Interviewer: The target is a DUF600 domain-containing protein from Comamonadaceae: MGHFDELLPQAGDLLTQVLRSALQEIQLPPQWSKLILIGEYDGCGGMGGFAFDAQGKAHAVAPRGGHTLELLEQLAQAMAQDSPTGSPWLACLLRLGSDGRFGAQFEYEDSQRWAITPANRAQRVAEFAAMPV

The starting minibinder is: VSEKDDKLIKKKLYKILKKDSKKELDKASGKERKEILDAIKKLVDGYKLIEKKGNVVPVGVETPDYAFRLEIKLN

Backbone model:
Amino acid sequence: MGHFDELLPQAGDLLTQVLRSALQEIQLPPQWSKLILIGEYDGCGGMGGFAFDAQGKAHAVAPRGGHTLELLEQLAQAMAQDSPTGSPWLACLLRLGSDGRFGAQFEYEDSQRWAITPANRAQRVAEFAAMPV
Amino acid sequence: VSEKDDKLIKKKLYKILKKDSKKELDKASGKERKEILDAIKKLVDGYKLIEKKGNVVPVGVETPDYAFRLEIKLN
């Protein structure tokens, strides 16, 4: 179950590959329940986020290899081909539960919609902790 | 990594992290603004080089409270 716009089959497959690659490239805390990843794409890819454990504690995480970012770029490019403007999204919010449920949201105008910063970290953690998968 | 490459990586990383903090910086003034910029600088100064292949450099910032991975293009 997920909350995102219906994706064409190619983009949906790429999203699954991004999430699978992220799970392989992120060192997750034991007994994690939810993973929130913010992807950015503005000519170059970036990704970071939080894994929440069973006690609700947030652990900062990022993929440690390069494969997830390569797939993220492919996803952005595939979705740009099908977008109304032909432009890629600037940011995405990926949600993954330990039960295998997932969802995604995409932002085409505000690159900072979900940005995690030193100043906003506590606010983002609270926001993401309350967010359903 | 050369001193020239290190300076370029830090400059680009600082620009990216500062852009991500634009909303907070626009609301902040005086001492609060300086504290945000200092926090960004500390993250930038602590970057880790993952692997250098040509002009595309994957770097990461990873602390217990903040983790981010991105690619930086060197010109």

Designer: Every structure and binding outcome here is computed rather than measured.

Interviewer: Up, down, or flat: predicted binding after K19A?

Designer: Flat. In the binder's first helix, K19 forms a salt bridge with target D42 and a backbone hydrogen bond to Q112. Alanine only grazes Q112, so those bonds appear dispensable. The starting design remains the template, the running best that each trial edits.

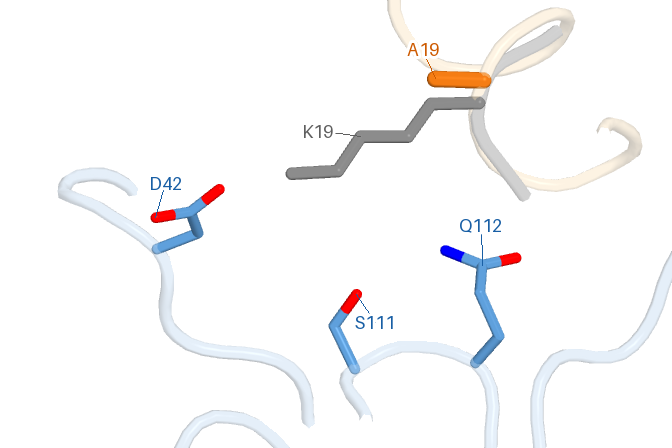
K19A, with the old side chain gray, the new one orange, and target D42, S111 and Q112 blue. Each close-up shows one of several predicted models, with close polar atoms joined by dashes; some don't hold up in repeat predictions, and the text doesn't count them.

Interviewer: Is it true that E24L+P64Y would leave binding unaffected?

Designer: No, predicted binding drops sharply. Binder E24, in helix 1, rests against target A119 and hydrogen-bonds to N120, while binder loop residue P64 brushes target A60 and R121. The variant cannot be placed reliably, and neither edit can be blamed alone.

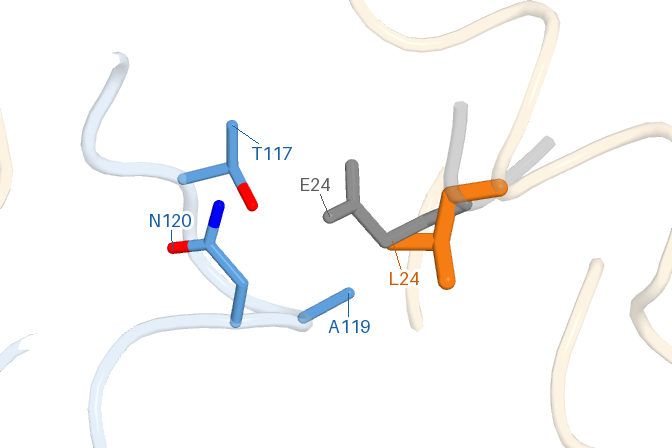
E24L laid onto the template's pose, beside target T117, A119 and N120.

Interviewer: What's the likely effect of A67L+L70D?

Designer: Likely a large loss, with no dependable pose. In binder strand 3, A67 sits against target A60 and V61, and binder L70 skims target G45, G46 and L69. Leucine might crowd the first site, or aspartate might bury a charge at the second.

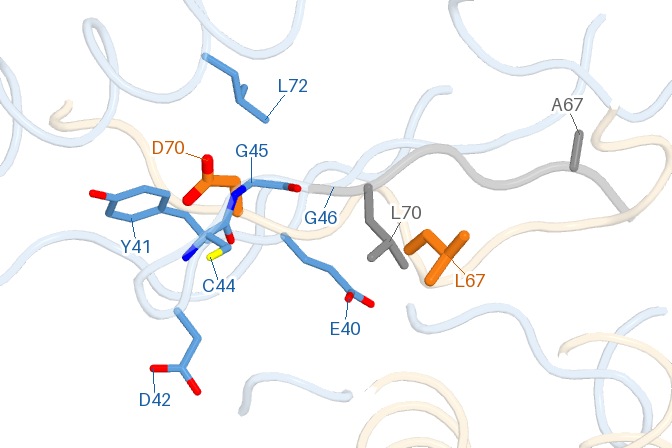
A67L+L70D laid onto the template's pose, with target E40, D42, G45 and G46.

Interviewer: Does binding go up, down, or stay flat after E24F?

Designer: Down, in the prediction. Phenylalanine lies against target A119 and N120, and binder I40 gains contact with target P118, but the hydrogen bond to N120 disappears. Added packing apparently cannot replace that polar contact.

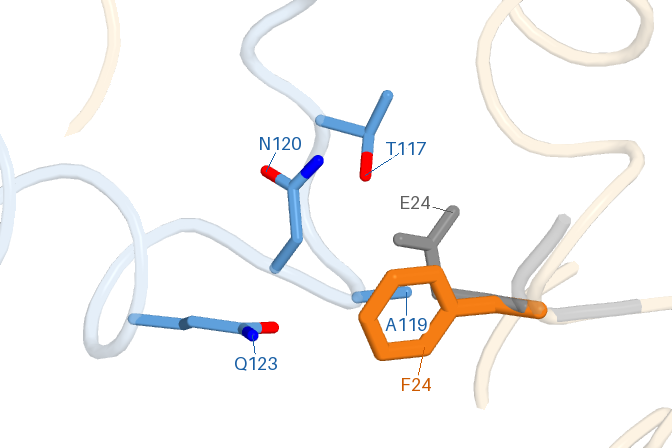
E24F beside target A119, N120 and Q123.

Interviewer: Would D20L leave binding unaffected?

Designer: Yes, essentially, as modelled. Binder D20, in helix 1, touches target A115 and sits near the similarly charged E40. Leucine removes that repulsion but makes only glancing contacts, so the effects may cancel.

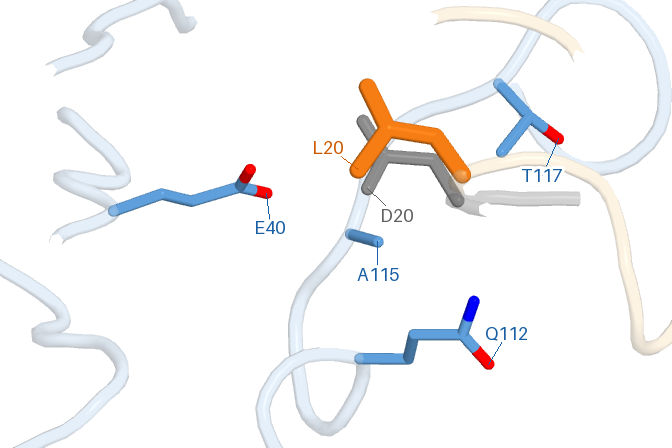
D20L among target E40, Q112, A115 and T117.

Interviewer: What should we expect from E24K?

Designer: A predicted loss. Lysine still touches target A119 and N120, and binder F68 picks up target G48, but the N120 hydrogen bond is again missing. Neither lysine nor phenylalanine has glutamate's hydrogen-bond-accepting oxygens, which may explain both results.

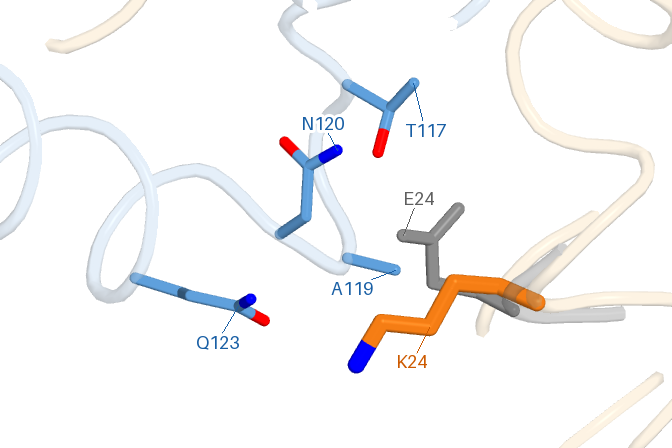
E24K beside target A119, N120 and Q123.

Interviewer: Up, down, or flat after L70V?

Designer: Predicted binding goes far up, and this becomes the template. Where leucine only skims the target, valine settles against target G46. Its branched side chain favors strands and may fit this glycine-rich surface better. Binder K73 also gains a hydrogen bond to the backbone of target G43, while binder Y66 loses one to target I116. These modest shifts don't fully explain so large a gain.

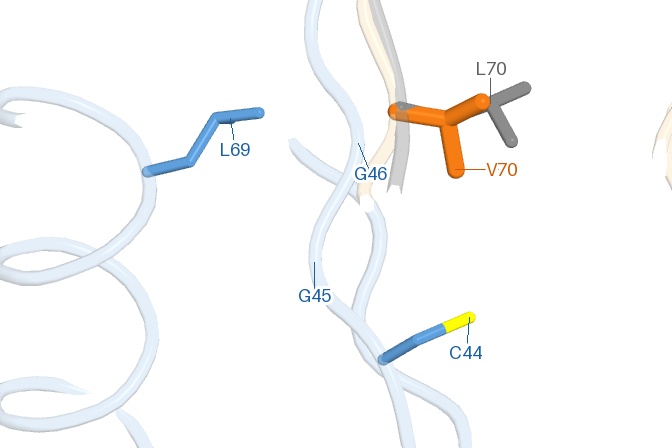
L70V facing target C44, G45, G46 and L69.

Interviewer: Is it true that K19H+K23R would make no difference?

Designer: Yes, predicted binding is essentially unaffected. Histidine trades the salt bridge with target D42 for a hydrogen bond to S111, keeping the backbone bond to Q112. Arginine, a helical turn along, preserves lysine's salt bridge with target D110 but approaches the positive target R124. The template stays.

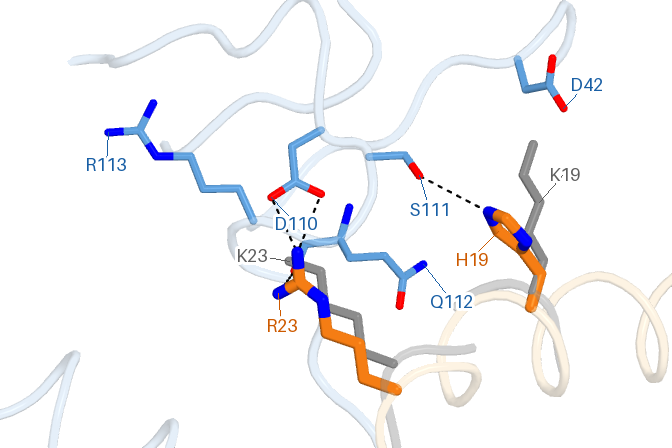
K19H+K23R near target D42, D110, S111 and Q112.

Interviewer: What's the likely effect of E71K?

Designer: Likely a gain, and the edit joins the template. In binder strand 3, E71 sits near the negative target E73. Lysine turns that repulsion into a salt bridge, plausibly the source of the gain, while keeping the backbone pairing with target G45 and contact with L69. Binder K73 loses its bond to target G43.

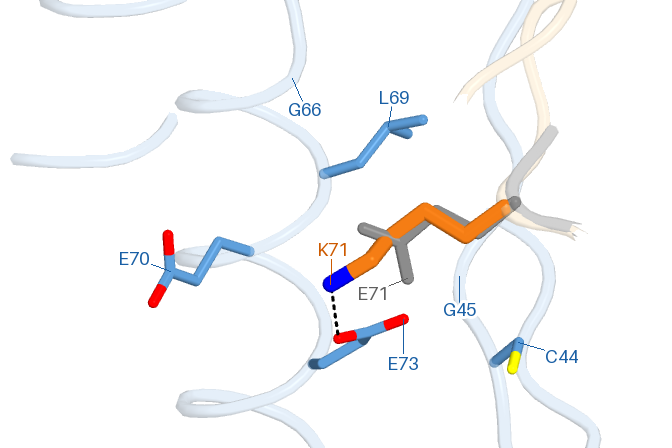
E71K with target G45, L69 and E73.

Interviewer: And L43M: up, down, or flat?

Designer: Down, as computed. Binder L43, in helix 2, leans on target P118, and so does methionine, so the contacts don't explain the loss. The more flexible chain may fit the proline ring less snugly.

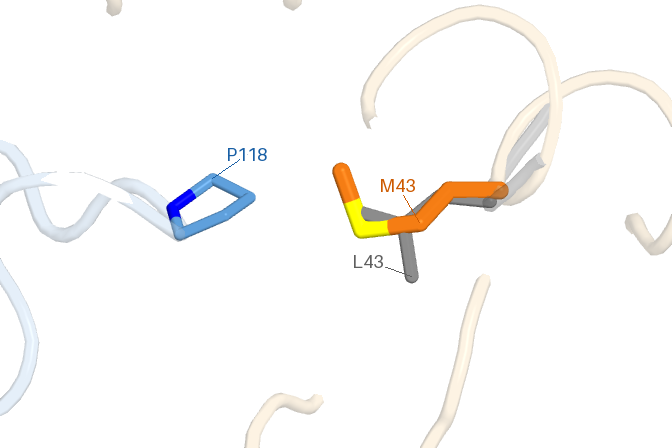
L43M against target P118.

Interviewer: Would binding be unaffected by E62M+P64V?

Designer: No, it is predicted to fall steeply, leaving no trustworthy pose. In this template, binder E62 in strand 2 and P64 only brush target A60. Both trials that replace P64 fare badly, suggesting its rigid ring shapes the loop, but neither isolates it.

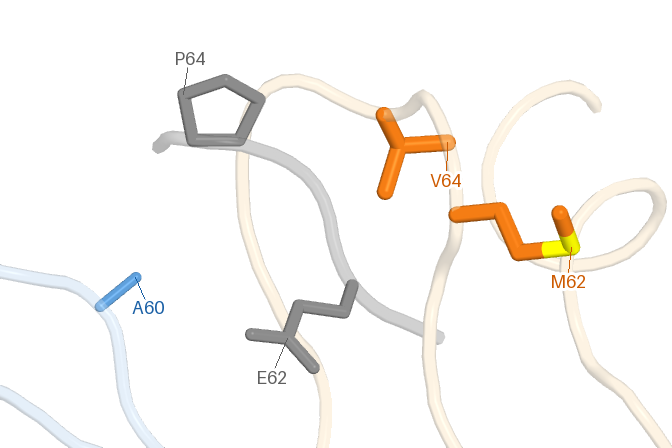
E62M+P64V laid onto the template's pose, near target A60.

Interviewer: What is D20N likely to do?

Designer: No real change is predicted. Asparagine replaces the repulsion from target E40 with a hydrogen bond but gives up packing against A115. As with leucine, removing this charge brings no clear benefit, so the template keeps D20.

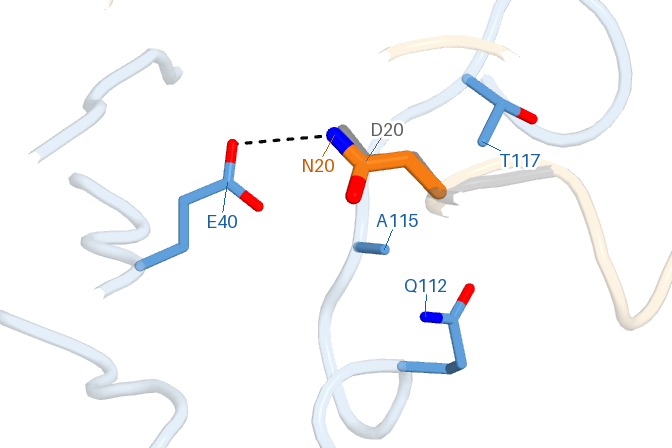
D20N among target E40, Q112, A115 and T117.

Interviewer: Up, down, or flat with K23R alone?

Designer: Flat, by prediction. Arginine keeps the salt bridge with target D110 and contact with Q112, but loses the backbone bond there and nears target R124. Binder Y66 gains target P118 as binder D20 leaves target A115. Either positive residue seems adequate, and lysine stays.

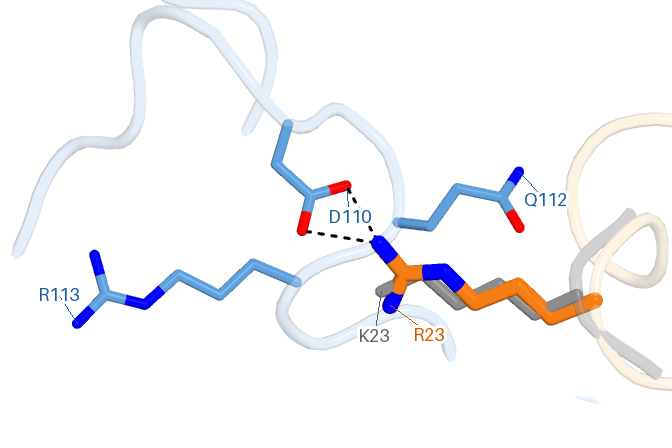
K23R beside target D110, Q112 and R113.

Interviewer: Is it true that P58V+R69A would leave binding unaffected?

Designer: No, modelled binding rises, and both edits enter the template. Valine, in binder strand 2, touches target G66 as proline does, but supplies a backbone NH that may steady the sheet. In strand 3, alanine keeps the backbone pairing with target M47 and contact with P63, shedding arginine's hydrogen bond to P63 and contact with A62. Packing shifts elsewhere too, with binder Y66 reaching target P118. Neither edit can take the credit alone.

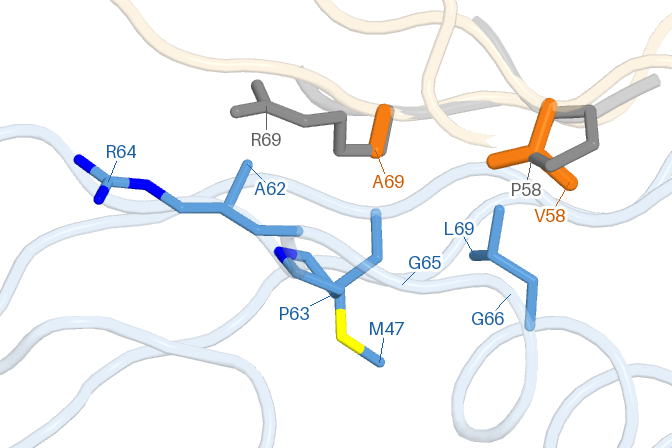
P58V+R69A with target M47, A62, P63 and G66.

Interviewer: What's the likely effect of E51L+E62Y?

Designer: Likely no real change, so neither is kept. Binder position 51, in strand 1, hardly reaches target G66 either way. Binder E62 has a salt bridge with target R64 in this template. Tyrosine instead lies along target A62, P63 and R64 and hydrogen-bonds to the P63 backbone, apparently an even exchange.

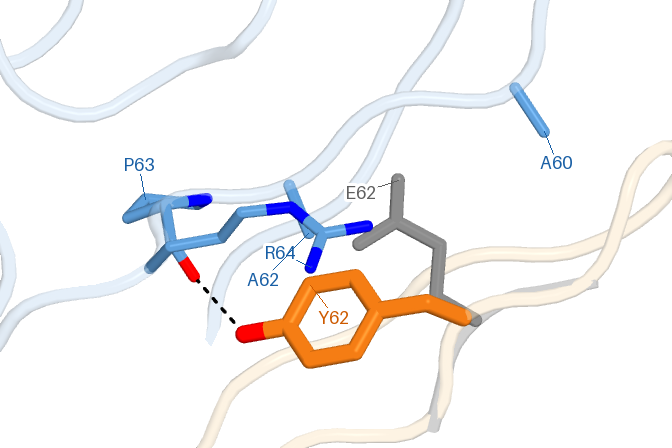
E62Y beside target A60, A62, P63 and R64.

Interviewer: Is binding up, down, or flat after V58F?

Designer: Flat in the model. Phenylalanine extends from target G66 to L69 and E70, and binder K53 gains a salt bridge with target E70. More contact doesn't translate into a predicted advantage, so valine stays.

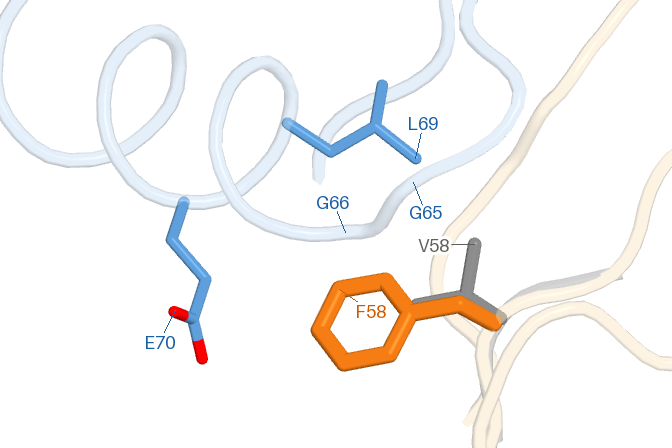
V58F near target G65, G66, L69 and E70.

Interviewer: Would K19Q leave binding unaffected?

Designer: Yes, essentially, in the prediction. Glutamine gives up the bonds to target D42 and Q112, only grazing S111 and Q112. Like alanine, it suggests that this salt bridge adds little, and the template is unchanged.

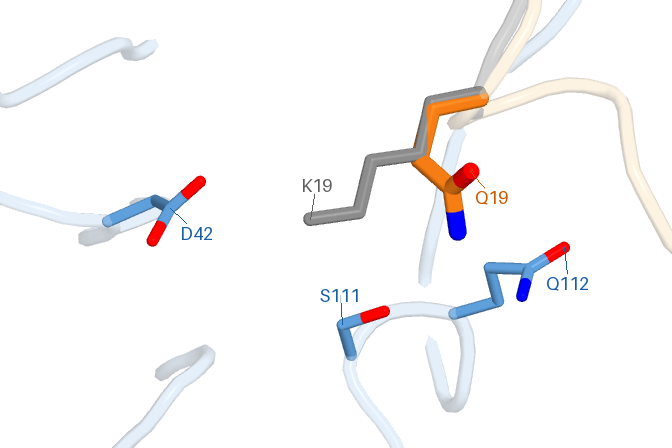
K19Q beside target D42, S111 and Q112.

Interviewer: Which design ranks best overall?

Designer: The one carrying P58V+R69A+L70V+E71K, predicted to bind far better than the start, with a confidently modelled interface: VSEKDDKLIKKKLYKILKKDSKKELDKASGKERKEILDAIKKLVDGYKLIEKKGNVVVVGVETPDYAFAVKIKLN

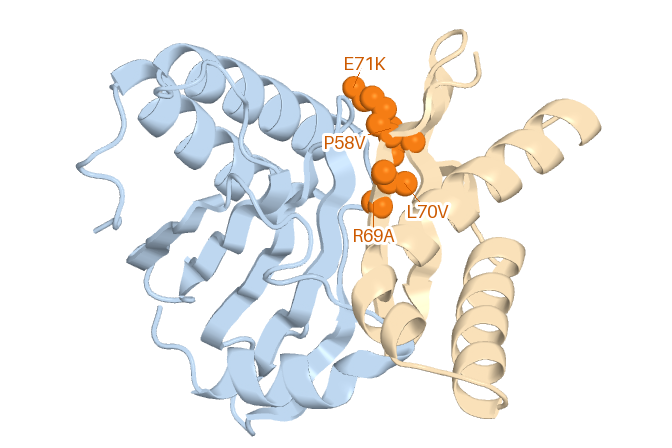
The final complex, with the target pale blue, the binder pale orange, and side chains that differ from the start as orange spheres.

Interviewer: What does this target want from a binder?

Designer: The predictions favor a strand whose backbone pairs with target M47 and G45 through binder positions 69 and 71. Along it, they favor valine at 70 against target G46 and a positive side chain at 71 facing target E73. Alanine suffices at 69, at least alongside valine at 58. Binder Y66, A67 and F68 supply further packing, and binder D65 pairs with target R121, though none is edited alone.

On the helices, the predictions favor glutamate at 24 for target N120 and leucine at 43 for target P118, with either lysine or arginine at 23 for target D110. Binder positions 19 and 20 tolerate the replacements tried.

They argue against phenylalanine or lysine at binder position 24 and methionine at 43. Less certainly, because those edits come in pairs, they also discourage replacing binder P64, enlarging A67 or putting a negative charge at 70.